# Side-chain replacements in a minibinder against a bacterial cytochrome c

## The starting design

The starting design was a 66-residue minibinder with three helices, modelled against a bacterial cytochrome c of the mono- and diheme group. All structures and binding outcomes described here were computed, and none was measured.

Target sequence: MSRRCLIVLAGVLATSASTAQVPSPLDPATVEAGRAIYGENCVACHGERGQGAENWRQPDENGNLPPPPHDASGHAWRHPDAVLYHMVLDGWRDPFNKMEDLTMPPFEGVLEPREIRAVLIYVKTLWTPEQRAAQAEESRDRPFPDEAHTPVGHGRP

Starting binder sequence: MSKKEREFRKEVKEVIKRNKENNPYEKVDDDEVLEVAQKIFDENGGDKKEAMKAFRIVFLDFPGPI

Backbone model:
Amino acid sequence: MSRRCLIVLAGVLATSASTAQVPSPLDPATVEAGRAIYGENCVACHGERGQGAENWRQPDENGNLPPPPHDASGHAWRHPDAVLYHMVLDGWRDPFNKMEDLTMPPFEGVLEPREIRAVLIYVKTLWTPEQRAAQAEESRDRPFPDEAHTPVGHGRP
Amino acid sequence: MSKKEREFRKEVKEVIKRNKENNPYEKVDDDEVLEVAQKIFDENGGDKKEAMKAFRIVFLDFPGPI
Repeated sequence: MSRRCLIVLAGVLATSASTAQVPSPLDPATVEAGRAIYGENCVACHGERGQGAENWRQPDENGNLPPPPHDASGHAWRHPDAVLYHMVLDGWRDPFNKMEDLTMPPFEGVLEPREIRAVLIYVKTLWTPEQRAAQAEESRDRPFPDEAHTPVGHGRP
Repeated sequence: MSKKEREFRKEVKEVIKRNKENNPYEKVDDDEVLEVAQKIFDENGGDKKEAMKAFRIVFLDFPGPI
């Protein structure tokens, strides 16, 4: 059998290379803006590398969970963009704790919509490619809100 | 269904409700969460306190906090 016949058959099988499972690259300028915002607003709780608190799965003396990792070892990548955005915007209350205290503070009025998106784009750089792909799939019908893409000074309805 | 089992399931439903109040964009299947919680309850021998501790850890991976 000639090598030409084998190459042709392999070429036909390569048609599966058009899978759309690879997420779009993250914009470098947005990543760098997000890194700066992360350093100013997130590191104090979530760590210099997004590693979170050491015992983050163990409730503290008040029954609250410590800050979770944002990196591949945590669970941020399991949430679609809209969910992550609103956790930063509105804060988060532990549903297992009957007290109504927010354990993740709200950033509404602290970060603009585009800045919340930027910091979350930076957080995505901490994930594995597989986690990125899974999270992108979950985000397809739950994207960042339109205002998170709007440049500063644009009119809004 | 035992009294302990009913109390555990009621508490799980309250957790699901409070979680939806946190983030309405999370699409959580209530029945799926309750089914997972029930499995954990059975695996812990019907101990409500231990089952809730174990469920909390699993729930963090489901639609957990940031």

The binder's first and third helices closed around a target loop running from Trp92 to Phe96. From the first helix, Val15 lay against target Pro95 and Phe96, Arg18 and Asn19 touched Pro95, and Asn22 met Trp92 and Arg93. From the third helix, Met52, Phe55, Arg56 and Phe59 surrounded target Phe96. Binder Arg56 and Asp61 formed salt bridges with target Asp94 and Arg57, respectively.

The loop after the binder's first helix rested on the target helix bearing Val83 and His86. The binder's tail made backbone hydrogen bonds to target His75 and His79, and ended with Ile66 against target Met87 and Met104. Each step was made on the incumbent, the best design up to that point, and compared with it.

## Step 1: V15I

The predicted effect of V15I on binding, judged against the incumbent, was neutral. Like the valine before it, binder Ile15 packed against target Pro95 and Phe96, while binder Pro63 picked up a contact with target Arg78. Both valine and isoleucine are branched hydrocarbons suited to these nonpolar rings, and the extra carbon apparently added little. The starting design remained the incumbent.

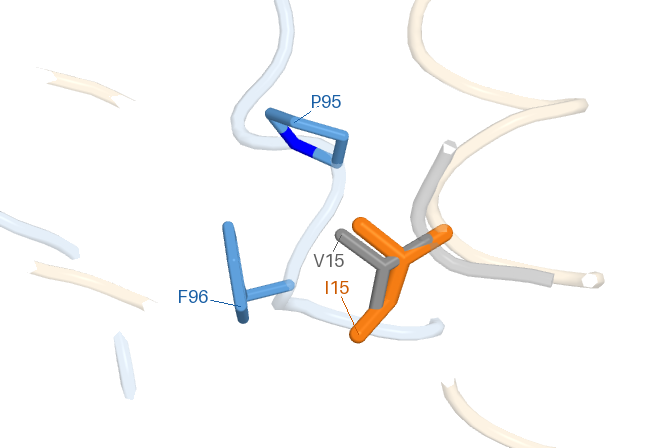
V15I beside target Pro95 and Phe96, with the old side chain in gray, the new one in orange and target residues in blue. In every panel, a dashed line is a polar contact in that particular model; the text follows the consensus of the predictions, so the two can differ.

## Step 2: R18Q and R56E

The binder bearing R18Q and R56E was predicted to stick to the target far worse than the incumbent, and it could not be placed with confidence. Binder Arg18 had touched target Arg93 and Pro95 and hydrogen-bonded to the Pro95 backbone. Binder Arg56 had lain along target Pro59, Leu65 and Phe96, bonded to the Gly63 backbone and paired with Asp94.

Glutamate at position 56 would face that aspartate with a like charge, a plausible source of trouble. The loss of Arg18 could also have contributed, however, and both replacements were dropped.

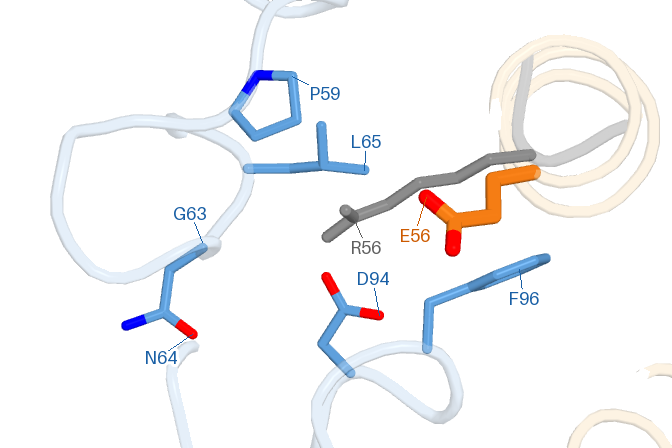
R56E laid onto the earlier design's pose, with target Pro59, Gly63, Asn64, Leu65, Asp94 and Phe96.

## Step 3: F62E

Introducing F62E produced no real shift in predicted binding. Binder Phe62 had made no consistent contact with the target, and Glu62 only grazed target Arg78. Nearby, binder Leu60 traded its packing on target His75 for Phe96. A position so lightly engaged could apparently take either an aromatic ring or an acid, and the incumbent stood.

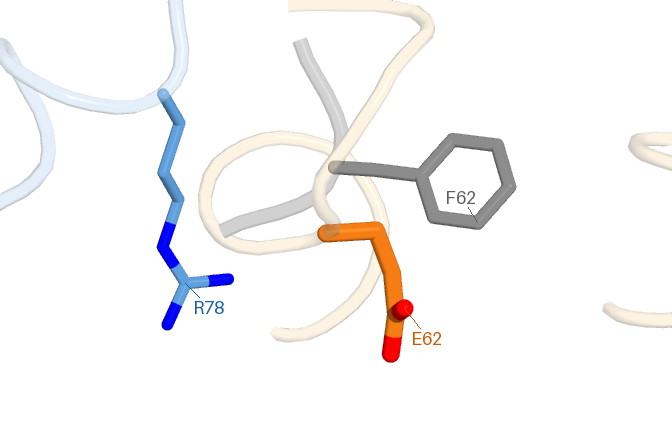
F62E shown with target Arg78.

## Step 4: V15T

For V15T, the computed binding verdict was strongly unfavorable, with no dependable pose for the complex. Threonine has nearly the shape of valine but exchanges a methyl group for a hydroxyl. Binder Val15 had sat against target Pro95 and Phe96, whose rings offer a hydroxyl no good hydrogen-bond partner. Since isoleucine had been tolerated, the likely problem was polarity at a greasy contact. Valine was kept.

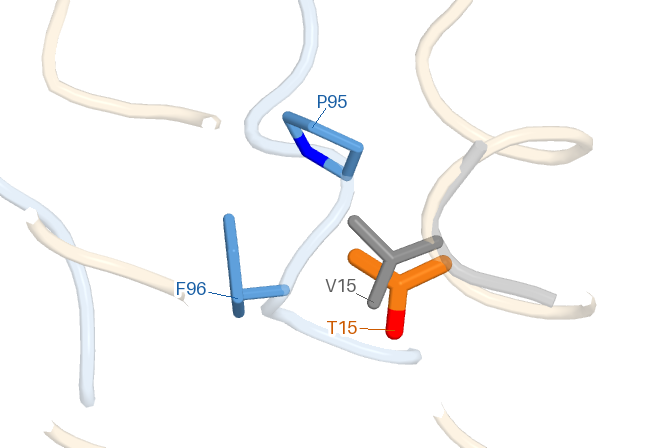
V15T laid onto the earlier design's pose, next to target Pro95 and Phe96.

## Step 5: V15E and N23R

Grafting V15E and N23R onto the incumbent greatly loosened its predicted grip, and again no reliable arrangement emerged. Glu15 would bring a charge to the nonpolar surface of target Pro95 and Phe96. Arg23 would put a long, charged side chain where binder Asn23 had touched target Val83 and hydrogen-bonded to its backbone.

The threonine result made position 15 a reasonable suspect, but the two effects could not be separated. Neither replacement was carried forward.

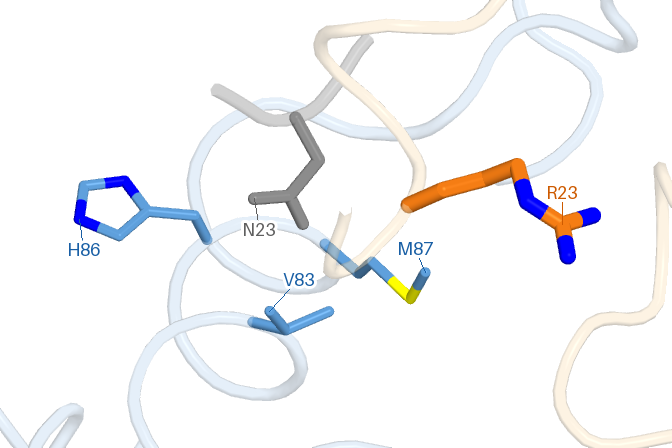
N23R laid onto the earlier design's pose, near target Val83, His86 and Met87.

## Step 6: N23E

Modeling suggested that, upon N23E, the binder lost much of its affinity for the target. The variant had no trustworthy pose, so only the old contacts could be read. The amide of binder Asn23 could donate a hydrogen bond to the backbone of target Val83, which a charged glutamate cannot do. Glutamate is also longer and costlier to bury. A small neutral side chain seemed to suit the site, which would fit the arginine variant too, and Asn23 stayed.

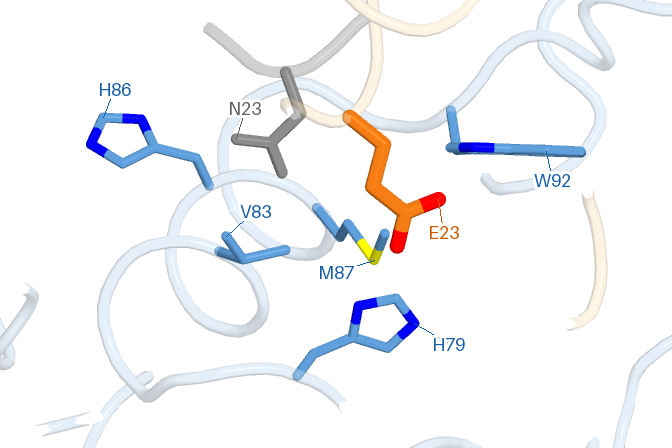
N23E laid onto the earlier design's pose, among target His79, Val83, His86, Met87 and Trp92.

## Step 7: V15I and P63Y

The effect of V15I with P63Y, judged against the incumbent, was an improvement in predicted binding. Binder Ile15 held the same contacts with target Pro95 and Phe96 as valine. Binder Pro63 had only brushed target His79, whereas Tyr63 reached lightly to Met87 and Trp92 as well. Binder Leu60 gave up packing on target His75 and settled against Trp92 and Phe96.

Because V15I alone had been neutral, the gain probably came from Tyr63 or from the pairing. Removing a proline from the end of the third helix may have let it seat better, since the tyrosine's own contacts were slight. This variant became the incumbent.

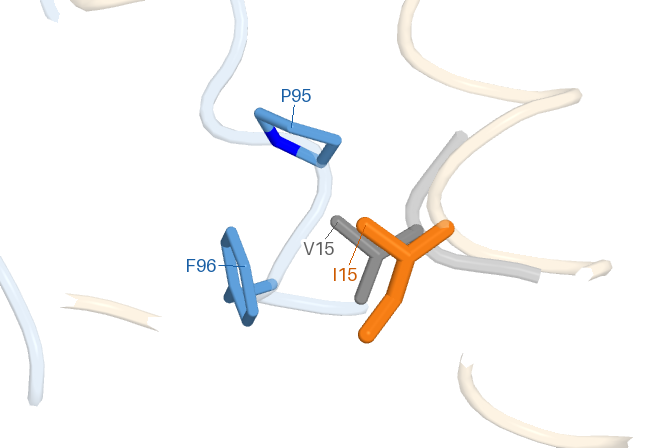
V15I shown against target Pro95 and Phe96.

## Step 8: G64H

The binder bearing G64H was expected to hold the target less well than the incumbent. Binder Gly64 had made a backbone hydrogen bond to target His79. His64 instead packed on target Leu65, Pro68 and Trp92, and the pose shifted.

New contacts appeared, including hydrogen bonds from binder Glu26 and the Phe62 backbone to target His79. However, binder Leu60 and Pro65 both lost their backbone bonds to target His75, and Pro65 left Trp92. Glycine's small size and conformational freedom probably allowed the tail to lie in register, and it was retained.

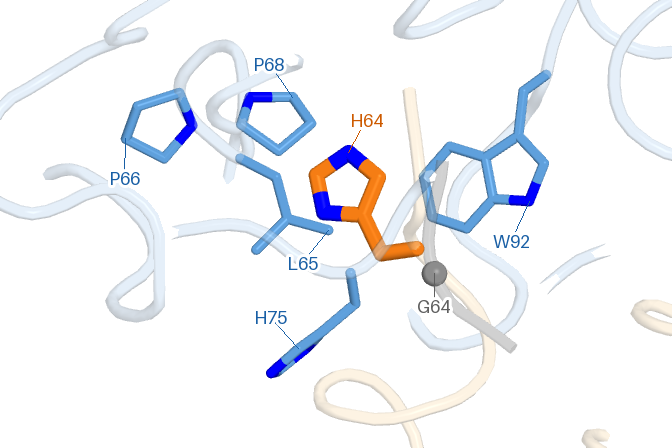
G64H with target Leu65, Pro66, Pro68, His75 and Trp92.

## Step 9: I15F

Introducing I15F brought a decline in predicted binding. Binder Phe15 still packed on target Pro95 and Phe96, but binder Arg18 lost its packing on Pro95 and Tyr25 left target Ala82. New hydrogen bonds from binder Asn23 to target Trp92 and from Glu26 to His79 did not compensate.

The larger ring may have displaced its neighbors. Taken with the earlier variants, this suggested that position 15 needed a side chain both nonpolar and modest in size. Ile15 remained.

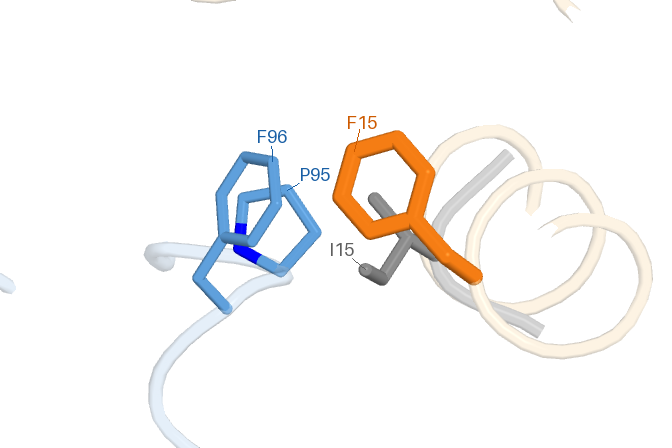
I15F beside target Pro95 and Phe96.

## Step 10: N22Y

For N22Y, the modelled binding verdict was favorable. In the incumbent, binder Asn22 had touched target Arg93 and hydrogen-bonded to its backbone. Tyr22 also bonded to Arg93, and its packing extended across Arg93, Asp94 and Pro95. Binder Asn23 gained contact with target Trp92 and a bond to the Arg93 backbone, while Tyr25 lost Ala82 and Arg18 came near the like charge of target Lys98.

A broad aromatic face can cover more of a loop than a short amide, which plausibly accounted for the gain. Tyr22 joined Ile15 and Tyr63 in the new incumbent.

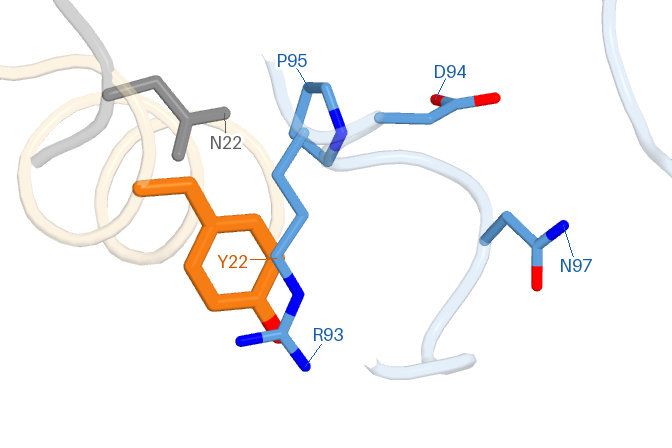
N22Y with target Arg93, Asp94, Pro95 and Asn97.

## Step 11: F62E

Grafting F62E onto this incumbent left its predicted grip essentially unchanged. Binder Phe62 had by now come to rest on target Val8 and Arg78. Glu62 instead touched target Leu6 and formed a salt bridge with Arg78. An arginine can accept either a ring against its flank or an acid at its tip, so the exchange may have been an even one. The replacement was not adopted.

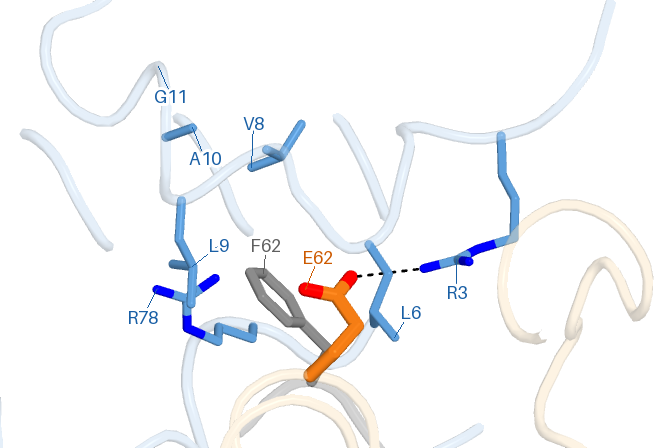
F62E with target Arg78 and the N-terminal residues Arg3, Leu6, Val8, Leu9, Ala10 and Gly11.

## Step 12: P65E

Modeling suggested that P65E cost the binder affinity for the target. Binder Pro65 had packed on target Trp92 and made a backbone hydrogen bond to His75. Glu65 kept Trp92, added Pro68 and bonded to Thr103, but the His75 bond was gone. Binder Glu26 also lost a hydrogen bond to target His79.

Proline restrains the backbone and offers a nonpolar ring to tryptophan, and a flexible acid probably served less well despite its new partners. Pro65 was kept.

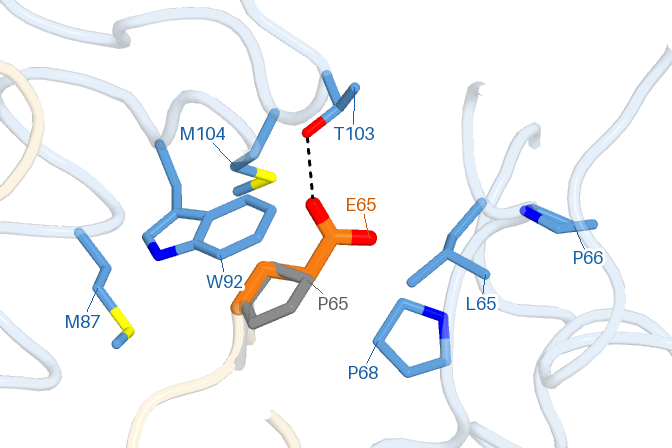
P65E among target Leu65, Pro66, Pro68, Met87, Trp92, Thr103 and Met104.

## Step 13: K27R and P65E

The combined effect of K27R and P65E, judged against the incumbent, was a reduction in predicted binding. Like lysine, binder Arg27 lay against the similarly charged target Arg142, but it added a salt bridge to Asp141. Binder Glu65 again met target Pro68, Trp92 and Thr103, and the bond from binder Glu26 to target His79 again disappeared.

This time the backbone bond to target His75 survived, so its loss could not be the whole explanation for the Glu65 results. Giving up the rigid proline ring fitted both. K27R did not rescue the variant, and the incumbent stood.

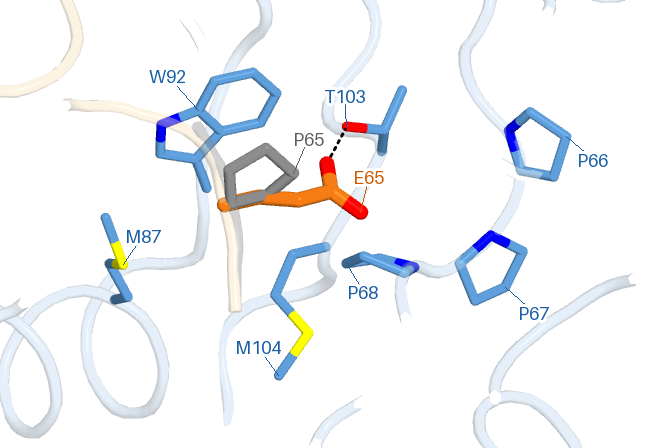
P65E with target Pro66, Pro67, Pro68, Met87, Trp92, Thr103 and Met104.

## Step 14: N19K and Y22F

The binder bearing N19K and Y22F was predicted to stick about as well as the incumbent. Binder Lys19 touched target Pro95, as asparagine had. Binder Phe22 still covered target Arg93, Asp94 and Pro95 but lacked tyrosine's hydrogen bond to Arg93. Elsewhere, binder Tyr25 gained target Val83 and Met87, and Lys27 moved off Arg142.

The ring at position 22 therefore seemed to matter more than its hydroxyl, although the two replacements could have offset each other. Neither was carried forward.

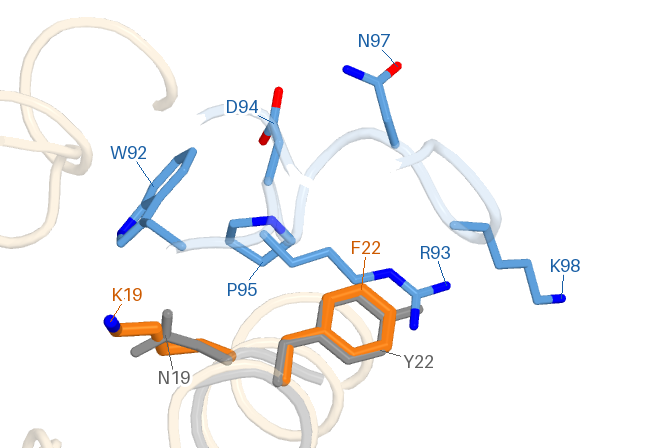
Y22F and N19K with target Trp92, Arg93, Asp94, Pro95, Asn97 and Lys98.

## Step 15: N19Q

Introducing N19Q gave an improvement in predicted binding. Binder Gln19 packed on target Pro95, just as Asn19 had. Binder Tyr25 gained target Val83 and Met87, and Lys27 withdrew from the like charge of Arg142.

Those same changes had accompanied the neutral result of the previous step, so the contacts did not explain the gain. Glutamine generally favors a helix more than asparagine does and, unlike lysine, adds no charge, which may have helped. Gln19 entered the incumbent.

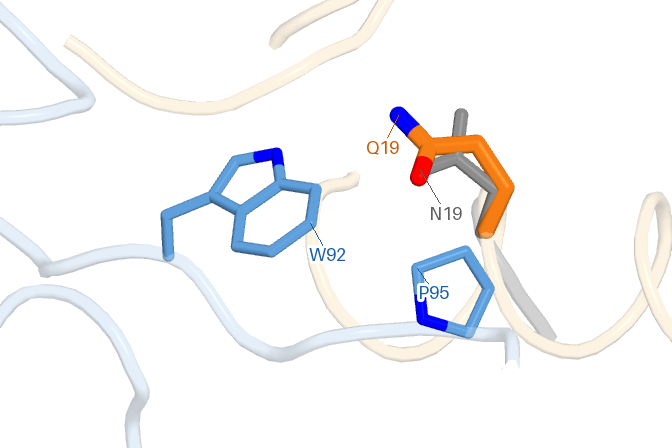
N19Q beside target Trp92 and Pro95.

## Step 16: R56Q

For R56Q, the computed binding verdict was neutral. Binder Arg56 had packed on target Pro59 and Phe96 and formed a salt bridge with Asp94, whereas Gln56 kept only Phe96. The salt bridge thus appeared dispensable. If position 56 had contributed to the large loss in step 2, repulsion from the added acid was a likelier cause than the missing arginine. Arg56 stayed.

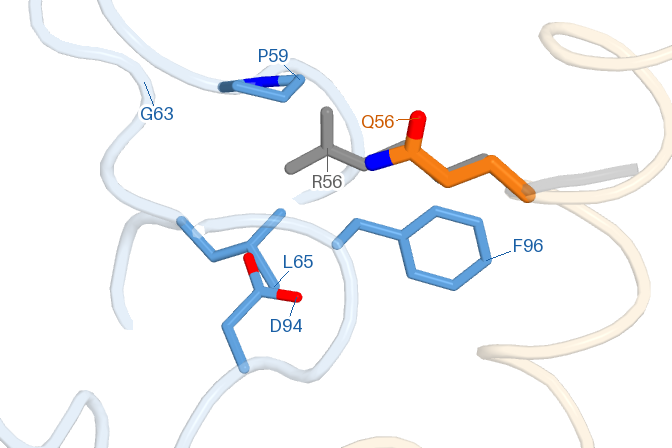
R56Q with target Pro59, Gly63, Leu65, Asp94 and Phe96.

## Step 17: F59L

Grafting F59L onto the incumbent left its modelled grip about the same. Binder Leu59 packed on target Phe96 as phenylalanine had, suggesting that the contact did not require an aromatic ring. Binder Leu60 moved from target Trp92 and Phe96 to Arg57, and Gly64 lost its bond to target His79. Meanwhile, binder Tyr25 and Glu26 gained hydrogen bonds to target Arg142 and Trp92, respectively. These shifts apparently balanced, and Phe59 was retained.

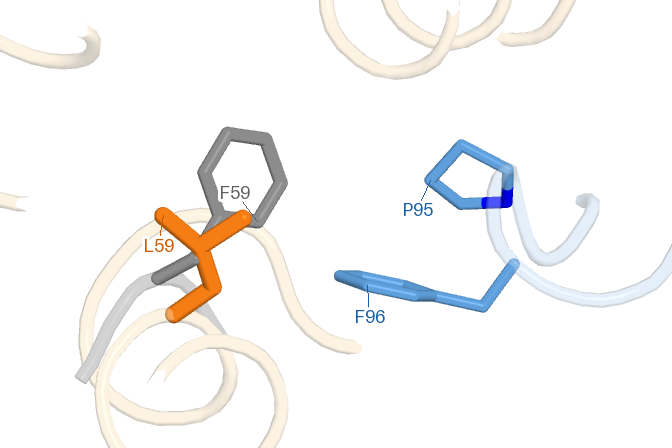
F59L beside target Pro95 and Phe96.

## The final design

The best design overall was the incumbent from step 15, carrying V15I, N19Q, N22Y and P63Y. Its predicted binding was far better than that of the starting design, and its interface was modelled with confidence.

Final binder sequence: MSKKEREFRKEVKEIIKRQKEYNPYEKVDDDEVLEVAQKIFDENGGDKKEAMKAFRIVFLDFYGPI

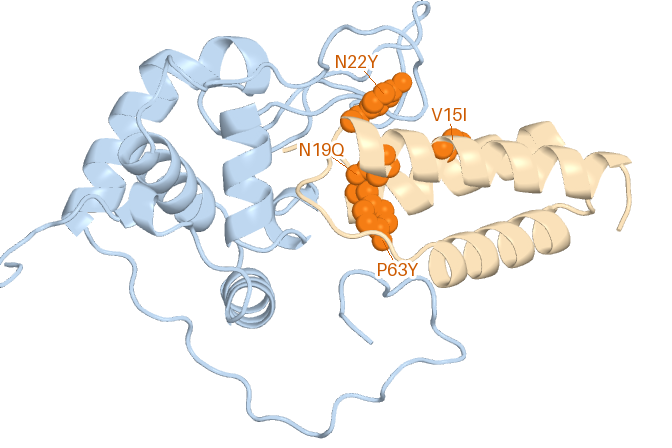
The whole final complex, with the target in pale blue, the binder in pale orange and the side chains that differ from the start as orange spheres.

## What this target wants from a binder

The predictions favored a nonpolar clasp around target Pro95 and Phe96, supplied by binder positions 15, 55, 59 and 60. Position 15 did best with valine or isoleucine, while position 59 accepted phenylalanine or leucine. Along the same target loop, they favored an aromatic ring at binder position 22 over Arg93 to Pro95, glutamine at 19 and the original asparagine at 23.

At the binder's C-terminal end, the models favored Tyr63, tested only alongside Ile15, followed by Gly64 and Pro65. That arrangement preserved backbone hydrogen bonds to target His75 and His79 and left binder Ile66, which was never varied, against target Leu84, Met87, Val88 and Met104. Salt bridges from binder positions 56 and 62 brought no clear predicted advantage.

The predictions argued against a polar or bulky side chain at binder position 15, an acid at 23 or 65, and a large residue in place of Gly64. Arginine at 23, glutamine at 18 and glutamate at 56 remained suspect, though each was tried only in a pair. Added contacts did not reliably improve predicted binding, particularly when they came at the expense of the existing fit.